Side-chain swaps in an antibody Fv against a SUF system protein

The target is the FeS assembly SUF system protein from a Lentisphaeria bacterium.

Target sequence: MITKKQEAVEVEEEIVLTKEGLYDVIRPVIDPDIGISIVDLGLIYDILIEDSGMIEVEMTMTTPACPYGPQLVGEVEYMLRQTKGVTDVHVEIVWDPPWSIDKMDEATRLNLGLDL

Starting Fv, numbered sequentially along each chain: VH: DVQLQESGPSLVKPSQTLSLTCSVTGDTKSVFSLSWIRKFPGNRLEYMGYVRFLGKTKYNPSLKSRISITRDTSKNQYYLDLNSVTTEDTATYYCANGYLDYWGQGTLVTVSA VL: DIVLTQSPATLSVTPGNSVSLSCRASQSIDEYLHWYQQKSHESPRLLIKAASILASGIPSRFSGSGSGTDFTLSINSVETEDFGMYFCQQIYSFPYTFGGGTKLEIK

Structure prediction before any mutation:
């Protein structure tokens, strides 16, 4: 009878924050003009992670006059603050380099071309 | 409601390092990044550089390796160091938040022998 | 670096009249332009963001327009508190350069 000694303790996983994981957290945030994820549009230039769980997101807009900036910032901050291991979040709006369609991945460009 | 205030020497000798402090008071949580801007005699403004929430910096290439912008989050203070100054560095120095909607009062720094 | 040229260098106006200030960029910067006011003995104050968006707390007599290389700041019915320096700044490409300024003074 060896089964009871082989039960692994269901241990809480250590919280490990990764850029890839955090991009996935915010991928559901949609640009309201285009209807595509802000991640797939290439609006997220980088996500910076400190060991303390403090996060800085480098985000841009398709235009500097975009009226949805504050709403999108708020959605990104909310999604990240709900993530286990995140202790604080700031979204920095960056304009340099300016956004262009080359910031989108190839699959997204193809889909938008078909939708035009 | 945020206040920024520059402090440091008003006179610096050529070849020395100009060191300034920007102190943030009031709603300090609303300041996530800090910029330094200077205004030369004759009303020319120059954007010098910034430091962001997690410490990332960017500096005007015209200042090359002479400039360093740092912060102490426990004191709500930001620092400008400008090495090897000349009389051409005489200016009024401002700190401002990253969105440039809150500015300090400015401090005149004269570089003179 | 992107050069911003402001004109005129000085603009004299009687309070109550309207004025327009010009900022021209050495290359297209789309709408990536801010406008600032600086009165005597004060720090700069952000007026207009992204060429046309009024900053918080700025009176509606101020407006901005333009894109690409040619930009205009307009002041409808100038008030005595409006006299001072006006600067444009591009945020298209680092370093974020400023124009040389326009002085608005009482006629």

Every structure and every change in binding described here comes from computation, not experiment.

1. The first round pairs H:S33T with H:Y99F, and predicted affinity falls sharply. (H: and L: mark the antibody's heavy and light chains; unprefixed residues are the target's.) In the starting design, our reference, H:Ser33 of CDR-H1 grazes Glu92, while H:Tyr99 of CDR-H3 brushes His90, Val91 and Ile93. The swaps add a methyl group and remove a hydroxyl, respectively. The variant cannot be placed reliably on the target, and neither swap can be singled out.

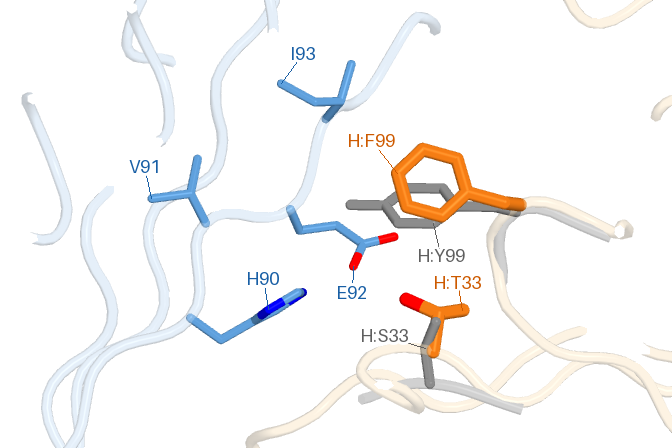
H:Y99F and H:S33T laid onto the reference pose near His90, Val91, Glu92 and Ile93, with old side chains gray, new ones orange and target residues blue. These views use one predicted model apiece and draw its polar contacts as dashes; the description keeps to bonds found in a majority of the models.

2. Combining H:Y99W with L:S93V is predicted to be strongly deleterious. Tryptophan puts a larger ring beside the His90 strand, and valine replaces a CDR-L3 serine that only skims Asp96. No dependable pose emerges, and such light original contacts do little to explain the loss.

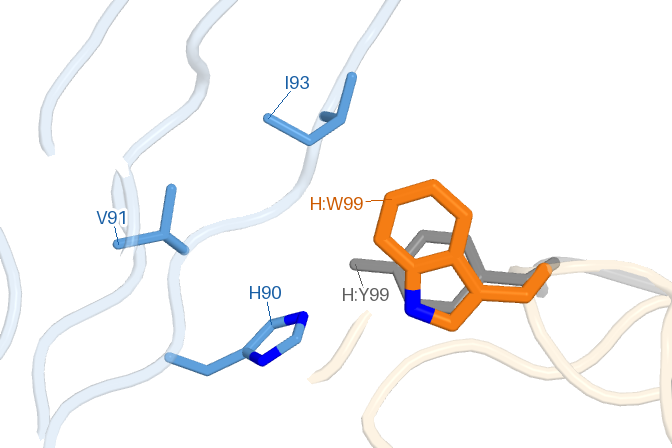
H:Y99W laid onto the reference pose beside His90, Val91 and Ile93.

3. With H:F53L alone, the design ranks far lower. H:Phe53 in CDR-H2 rests against Met54, Glu56 and His90 and makes a backbone hydrogen bond to Glu56. Leucine is still hydrophobic but lacks the flat ring, which may help seat this particular design, since the variant's position is uncertain.

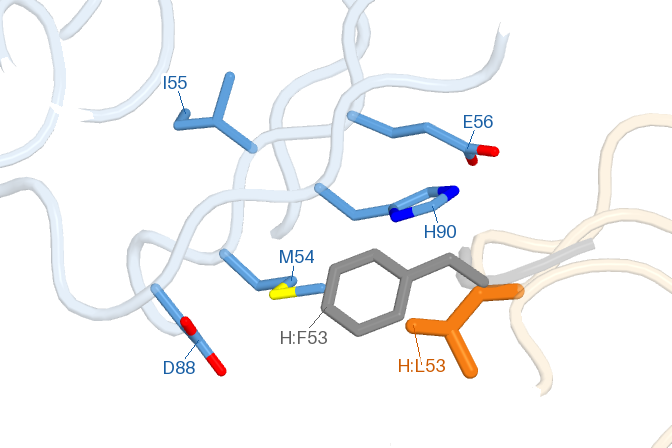
H:F53L with Met54, Ile55, Glu56, Asp88 and His90.

4. The swaps H:R52N and L:F94W make the modelled interaction much weaker. H:Arg52 of CDR-H2 forms salt bridges with Glu56 and Glu58 and lies against Glu92, while L:Phe94 makes a backbone hydrogen bond to Asp96. A short, neutral asparagine cannot form salt bridges. That is a plausible cause, but there is no trustworthy pose, and the bulkier tryptophan may contribute.

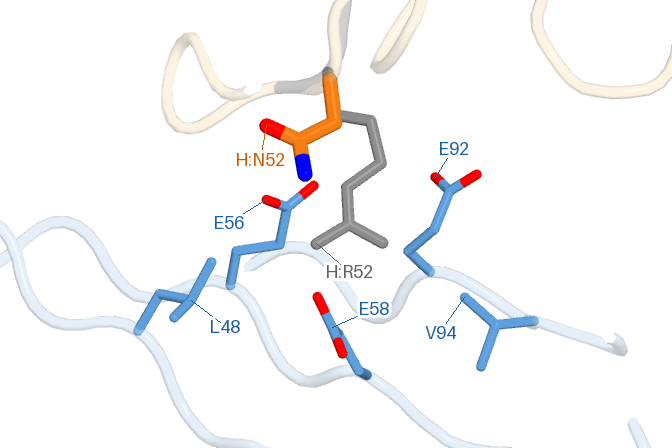
H:R52N laid onto the reference pose among Leu48, Glu56, Glu58, Glu92 and Val94.

5. A variant carrying H:F53E and L:E31I is predicted to bind far worse. The first swap replaces the ring beside Glu56 with a negative charge, which could be repelled. The second removes a CDR-L1 carboxylate at the edge of Thr63 and Pro64. Without a settled pose, their effects cannot be separated.

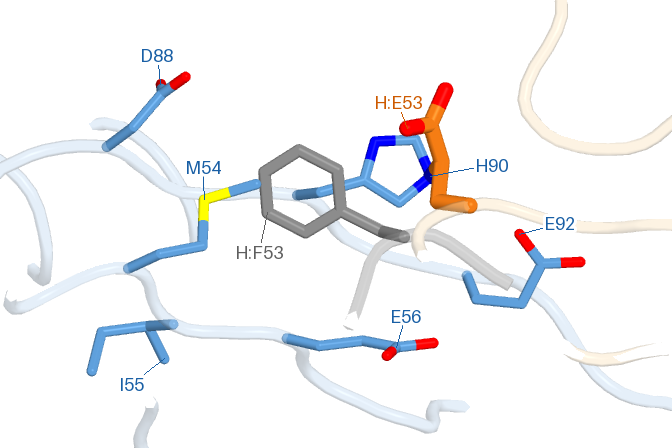
H:F53E with Met54, Glu56, Asp88, His90 and Glu92.

6. On its own, H:S33F lowers predicted affinity steeply. A small polar residue next to Glu92 becomes a large nonpolar one, and the complex is no longer modelled with confidence. The position probably has little room, or favors a hydroxyl near the carboxylate.

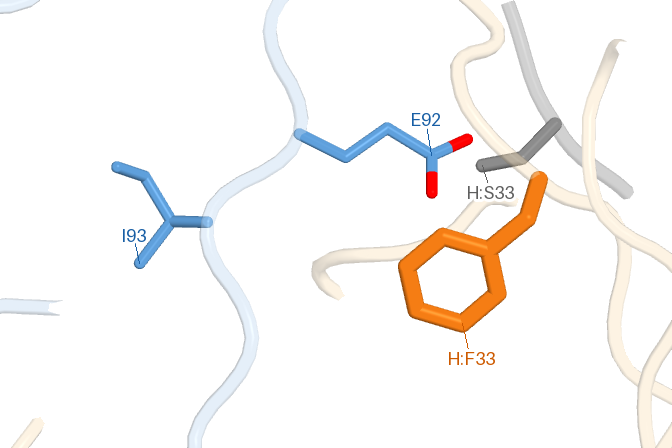
H:S33F beside Glu92 and Ile93.

7. H:R52N returns, now with L:I91A, and the design ranks far lower. Besides giving up the arginine's salt bridges, it trims the CDR-L3 isoleucine that leans on Trp95. The binding mode is unresolved. Both variants with H:Asn52 fare badly, which suggests that the arginine matters, although neither isolates it.

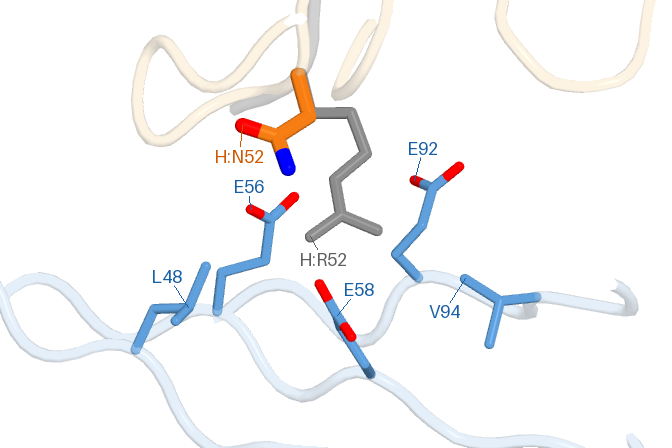
H:R52N laid onto the reference pose near Glu56, Glu58 and Glu92.

8. Changing CDR-L1 with L:E31F and L:Y32M is predicted to be highly deleterious. L:Tyr32 nestles against Pro64, Trp95 and Pro98, ring-shaped side chains that suit an aromatic partner. Flexible methionine may fit them less well, but the variant has no credible placement, and the new phenylalanine near Thr63 could also be responsible.

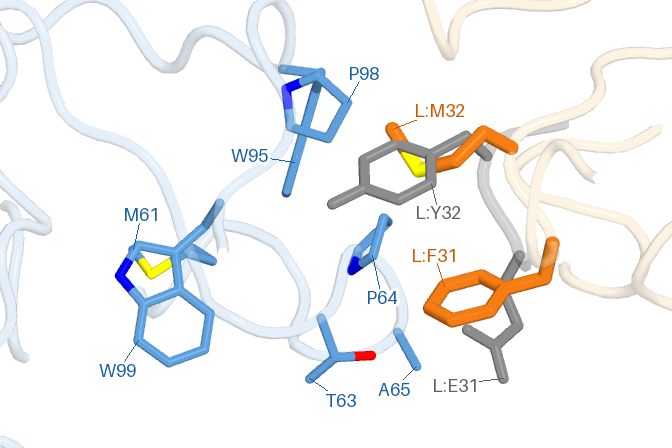
L:Y32M and L:E31F near Thr63, Pro64, Trp95 and Pro98.

9. With H:F32Y and L:Y96F, predicted affinity rises. In CDR-H1, H:Tyr32 lies against His90 as the phenylalanine did, and in CDR-L3, L:Phe96 keeps the tyrosine's contact with Asp96. Both rings survive, one gaining a hydroxyl and the other losing one. The unchanged contacts do not reveal which swap helps. Both are kept in the new reference.

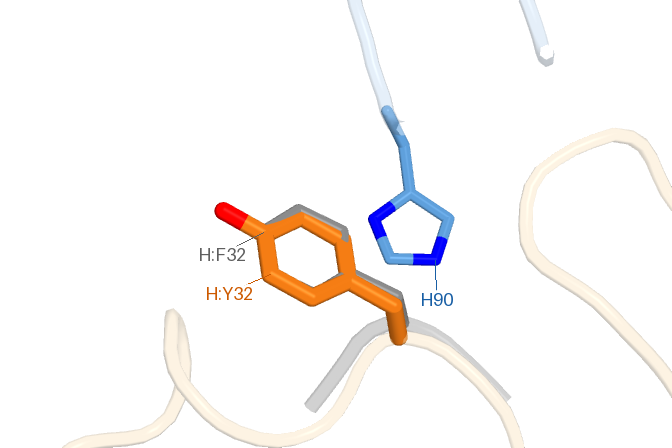
H:F32Y beside His90.

10. Tried on this reference, H:F53L is predicted to be beneficial. Phenylalanine touched Met54, Glu56, Asp88 and His90; leucine touches Glu56, His90 and Val91, and the backbone hydrogen bond moves from Glu56 to Glu58. H:Tyr32 now reaches Glu92 and H:Ser33 gains a backbone hydrogen bond to it. Against these gains, H:Arg52 gives up Glu56 and Glu92, and H:Lys29 approaches the similarly charged Arg81.

The smaller side chain seems to allow a shifted fit along the target's strands. The same swap ranked far lower in round 3, so its value depends on the residues introduced in round 9. It is carried forward.

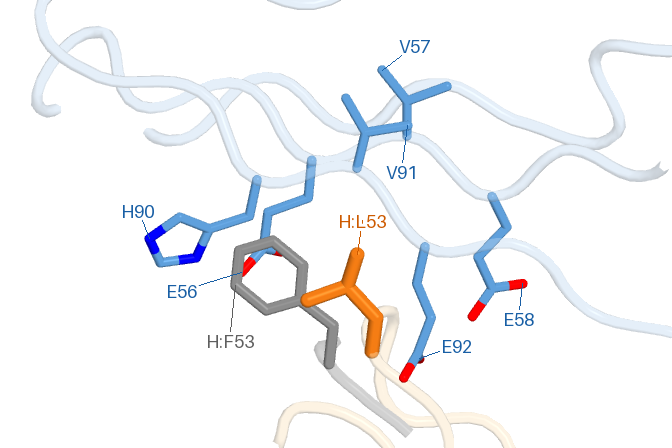
H:F53L, with the earlier binder laid onto the new pose, near Glu56, Glu58, His90, Val91 and Glu92.

11. The pair H:G98P and L:F96Y greatly weakens the modelled interaction. H:Gly98 in CDR-H3 grazed Glu92, whereas proline makes no lasting contact, and the restored L:Tyr96 only brushes Trp95 and Asp96. H:Leu53 trades its backbone bond with Glu58 for one with Glu92, H:Tyr99 leaves Glu92, and L:Tyr32 leaves Trp95. Proline's rigid backbone may distort the loop, though the returning hydroxyl could share the blame.

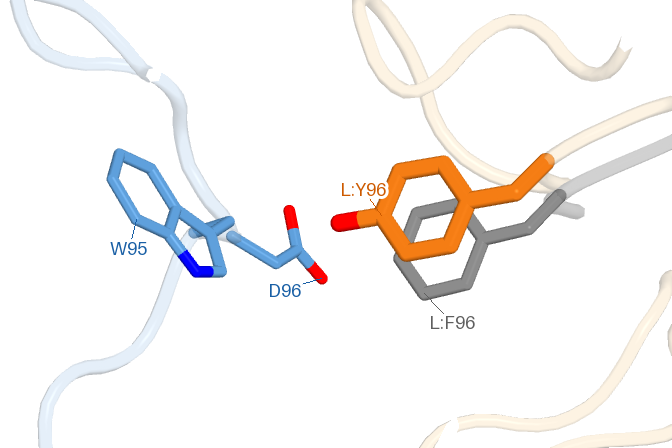
L:F96Y near Trp95 and Asp96.

12. The single swap L:S93E is predicted to be neutral. In the current pose, neither serine nor glutamate holds a contact with the target, which probably explains why the added charge matters so little. The reference keeps serine.

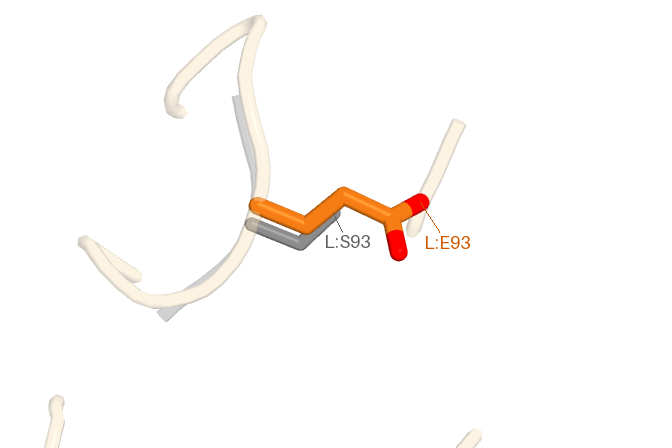
L:S93E, with no target residue near enough to draw.

13. After H:Y99N, the design is predicted to bind worse. In the reference, H:Tyr99 now lies along Glu92 and Ile93 and hydrogen-bonds to the Ile93 backbone. Asparagine merely grazes Ile93 and Trp95. Although polar, it appears too short to supply either the packing or the bond, and the loss of the H:Lys29 approach to Arg81 does not compensate.

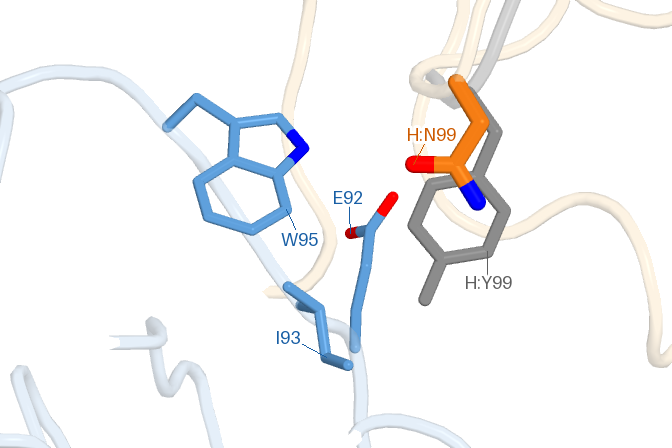
H:Y99N near Glu92, Ile93 and Trp95.

14. Together, L:D30E and L:I53V rank higher. Neither acid at L:30 in CDR-L1 engages the target, and valine in CDR-L2 preserves the isoleucine's contact with Ala65. Elsewhere, H:Leu53 gains Glu92 and H:Lys29 no longer sits near Arg81. A subtle repositioning may account for the gain, which cannot be assigned to either swap. Both enter the reference.

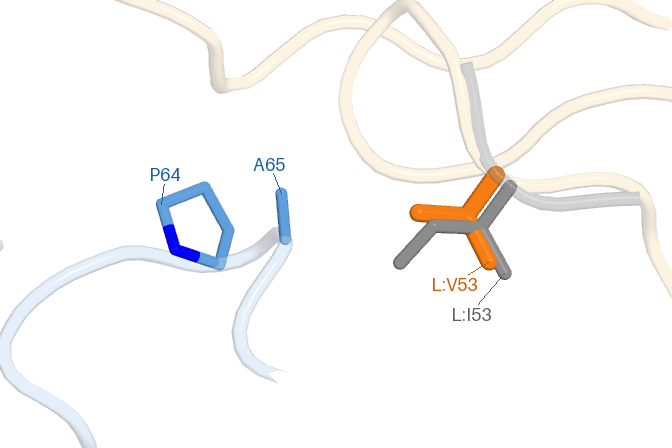
L:I53V beside Pro64 and Ala65.

15. Introducing H:S33K and L:F96E causes a large fall in predicted affinity. Lysine forms a salt bridge with Glu92 but loses the serine's hydrogen bonds to it. Glutamate abandons the ring's contact with Asp96, plausibly through charge repulsion. H:Tyr32 also loses Glu92, and H:Tyr50 loses its hydrogen bond to Asp96. Although H:Arg52 regains Glu56, the extra salt bridges do not rescue the pair.

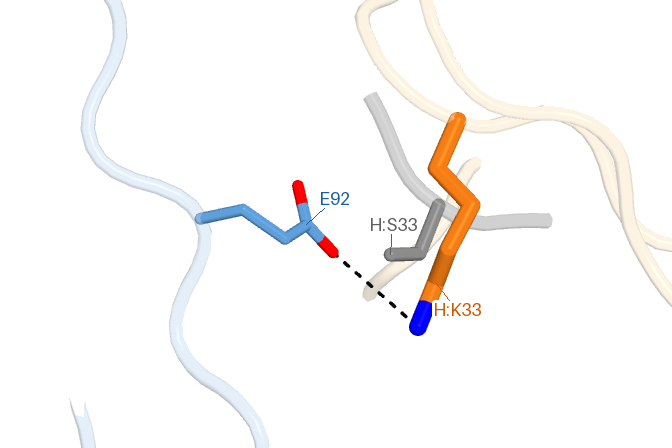
H:S33K beside Glu92.

16. H:L54R with L:F96H is predicted to bind much worse. H:Leu54 of CDR-H2 spreads across Asp46, Leu48, Glu56, Val57 and Glu58, with a backbone hydrogen bond to Glu58. Arginine retains only Asp46 and Leu48, forming a salt bridge with the former while coming close to the positive Lys19. Histidine keeps just a glancing contact with Asp96, and H:Leu53 slips off His90 and Val91. The lost packing seems to outweigh the new charge pairing, though either swap could drive the result.

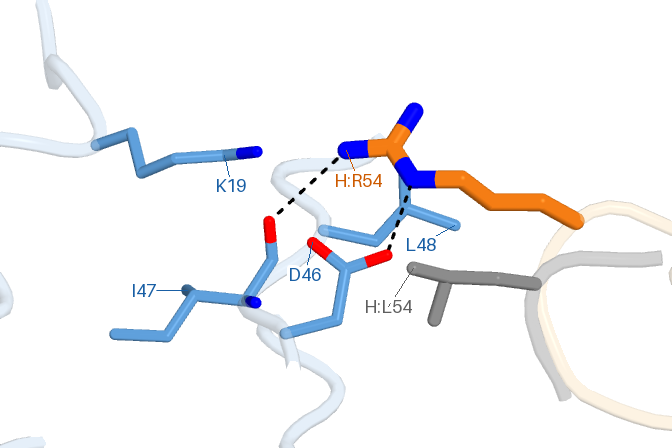
H:L54R, with the earlier binder laid onto the new pose, near Lys19, Asp46, Ile47 and Leu48.

17. With H:Y32H and L:A50M, the modelled interaction gets far weaker. Histidine keeps the tyrosine's contact with His90 but not with Glu92. In CDR-L2, alanine fitted against Pro64 and Ala65, whereas methionine touches Pro64 and Trp95. Backbone hydrogen bonds from H:Ser33 to Glu92 and from H:Leu53 to Glu58 disappear. The smaller ring, the longer light-chain residue or both may push the Fv out of alignment.

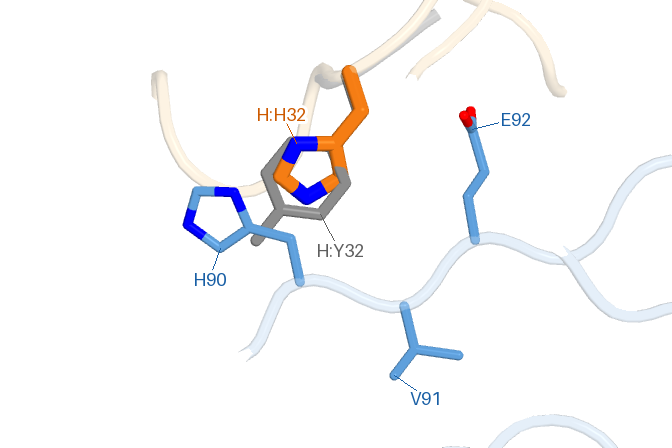
H:Y32H near His90, Val91 and Glu92.

The best design is the reference from round 14, which carries H:F32Y, H:F53L, L:D30E, L:I53V and L:Y96F. It is predicted to bind far better than the starting Fv, and its interface is modelled with confidence.

Final Fv: VH: DVQLQESGPSLVKPSQTLSLTCSVTGDTKSVYSLSWIRKFPGNRLEYMGYVRLLGKTKYNPSLKSRISITRDTSKNQYYLDLNSVTTEDTATYYCANGYLDYWGQGTLVTVSA VL: DIVLTQSPATLSVTPGNSVSLSCRASQSIEEYLHWYQQKSHESPRLLIKAASVLASGIPSRFSGSGSGTDFTLSINSVETEDFGMYFCQQIYSFPFTFGGGTKLEIK

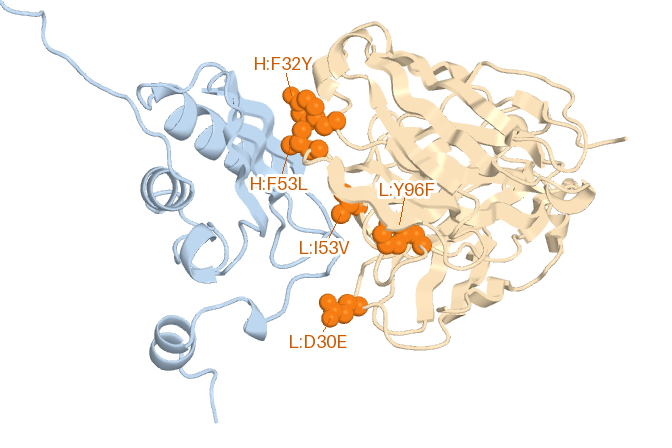
The final complex, with the target pale blue, the binder pale orange and side chains that differ from the start as orange spheres.

On the target's strands, the predictions favor close packing supported by hydrogen bonds. Leucines at H:53 and H:54 cover the surface around Leu48, Glu56 and Val91, and both make backbone bonds to Glu58, although the preference for leucine at H:53 appears only after round 9. Glu92 is best met by a small hydroxyl-bearing serine at H:33, with tyrosines at H:32 and H:99 reaching His90 and Ile93. Positive charge suits H:Arg52, paired with Glu58, and H:Lys58, paired with Asp96, which also hydrogen-bonds to H:Tyr50.

On the target's loops, the favored design offers mostly aromatic and compact nonpolar side chains: L:Tyr32 against Pro64, Trp95 and Pro98, L:Ile91 against Trp95, L:Tyr92 against Pro98, L:Phe96 against Asp96, and L:Ala50 and L:Val53 against Ala65. L:Glu31 adds a hydrogen bond to Thr63, while L:93 tolerates an acid.

The predictions argue most directly against a bulky ring at H:33 and a short side chain at H:99. Paired swaps also caution, less conclusively, against removing H:Arg52, placing acids at H:53 or L:96, putting proline at H:98 or enlarging L:50. Although this surface is acidic, the variants that trade existing packing or hydrogen bonds for a new salt bridge rank far lower.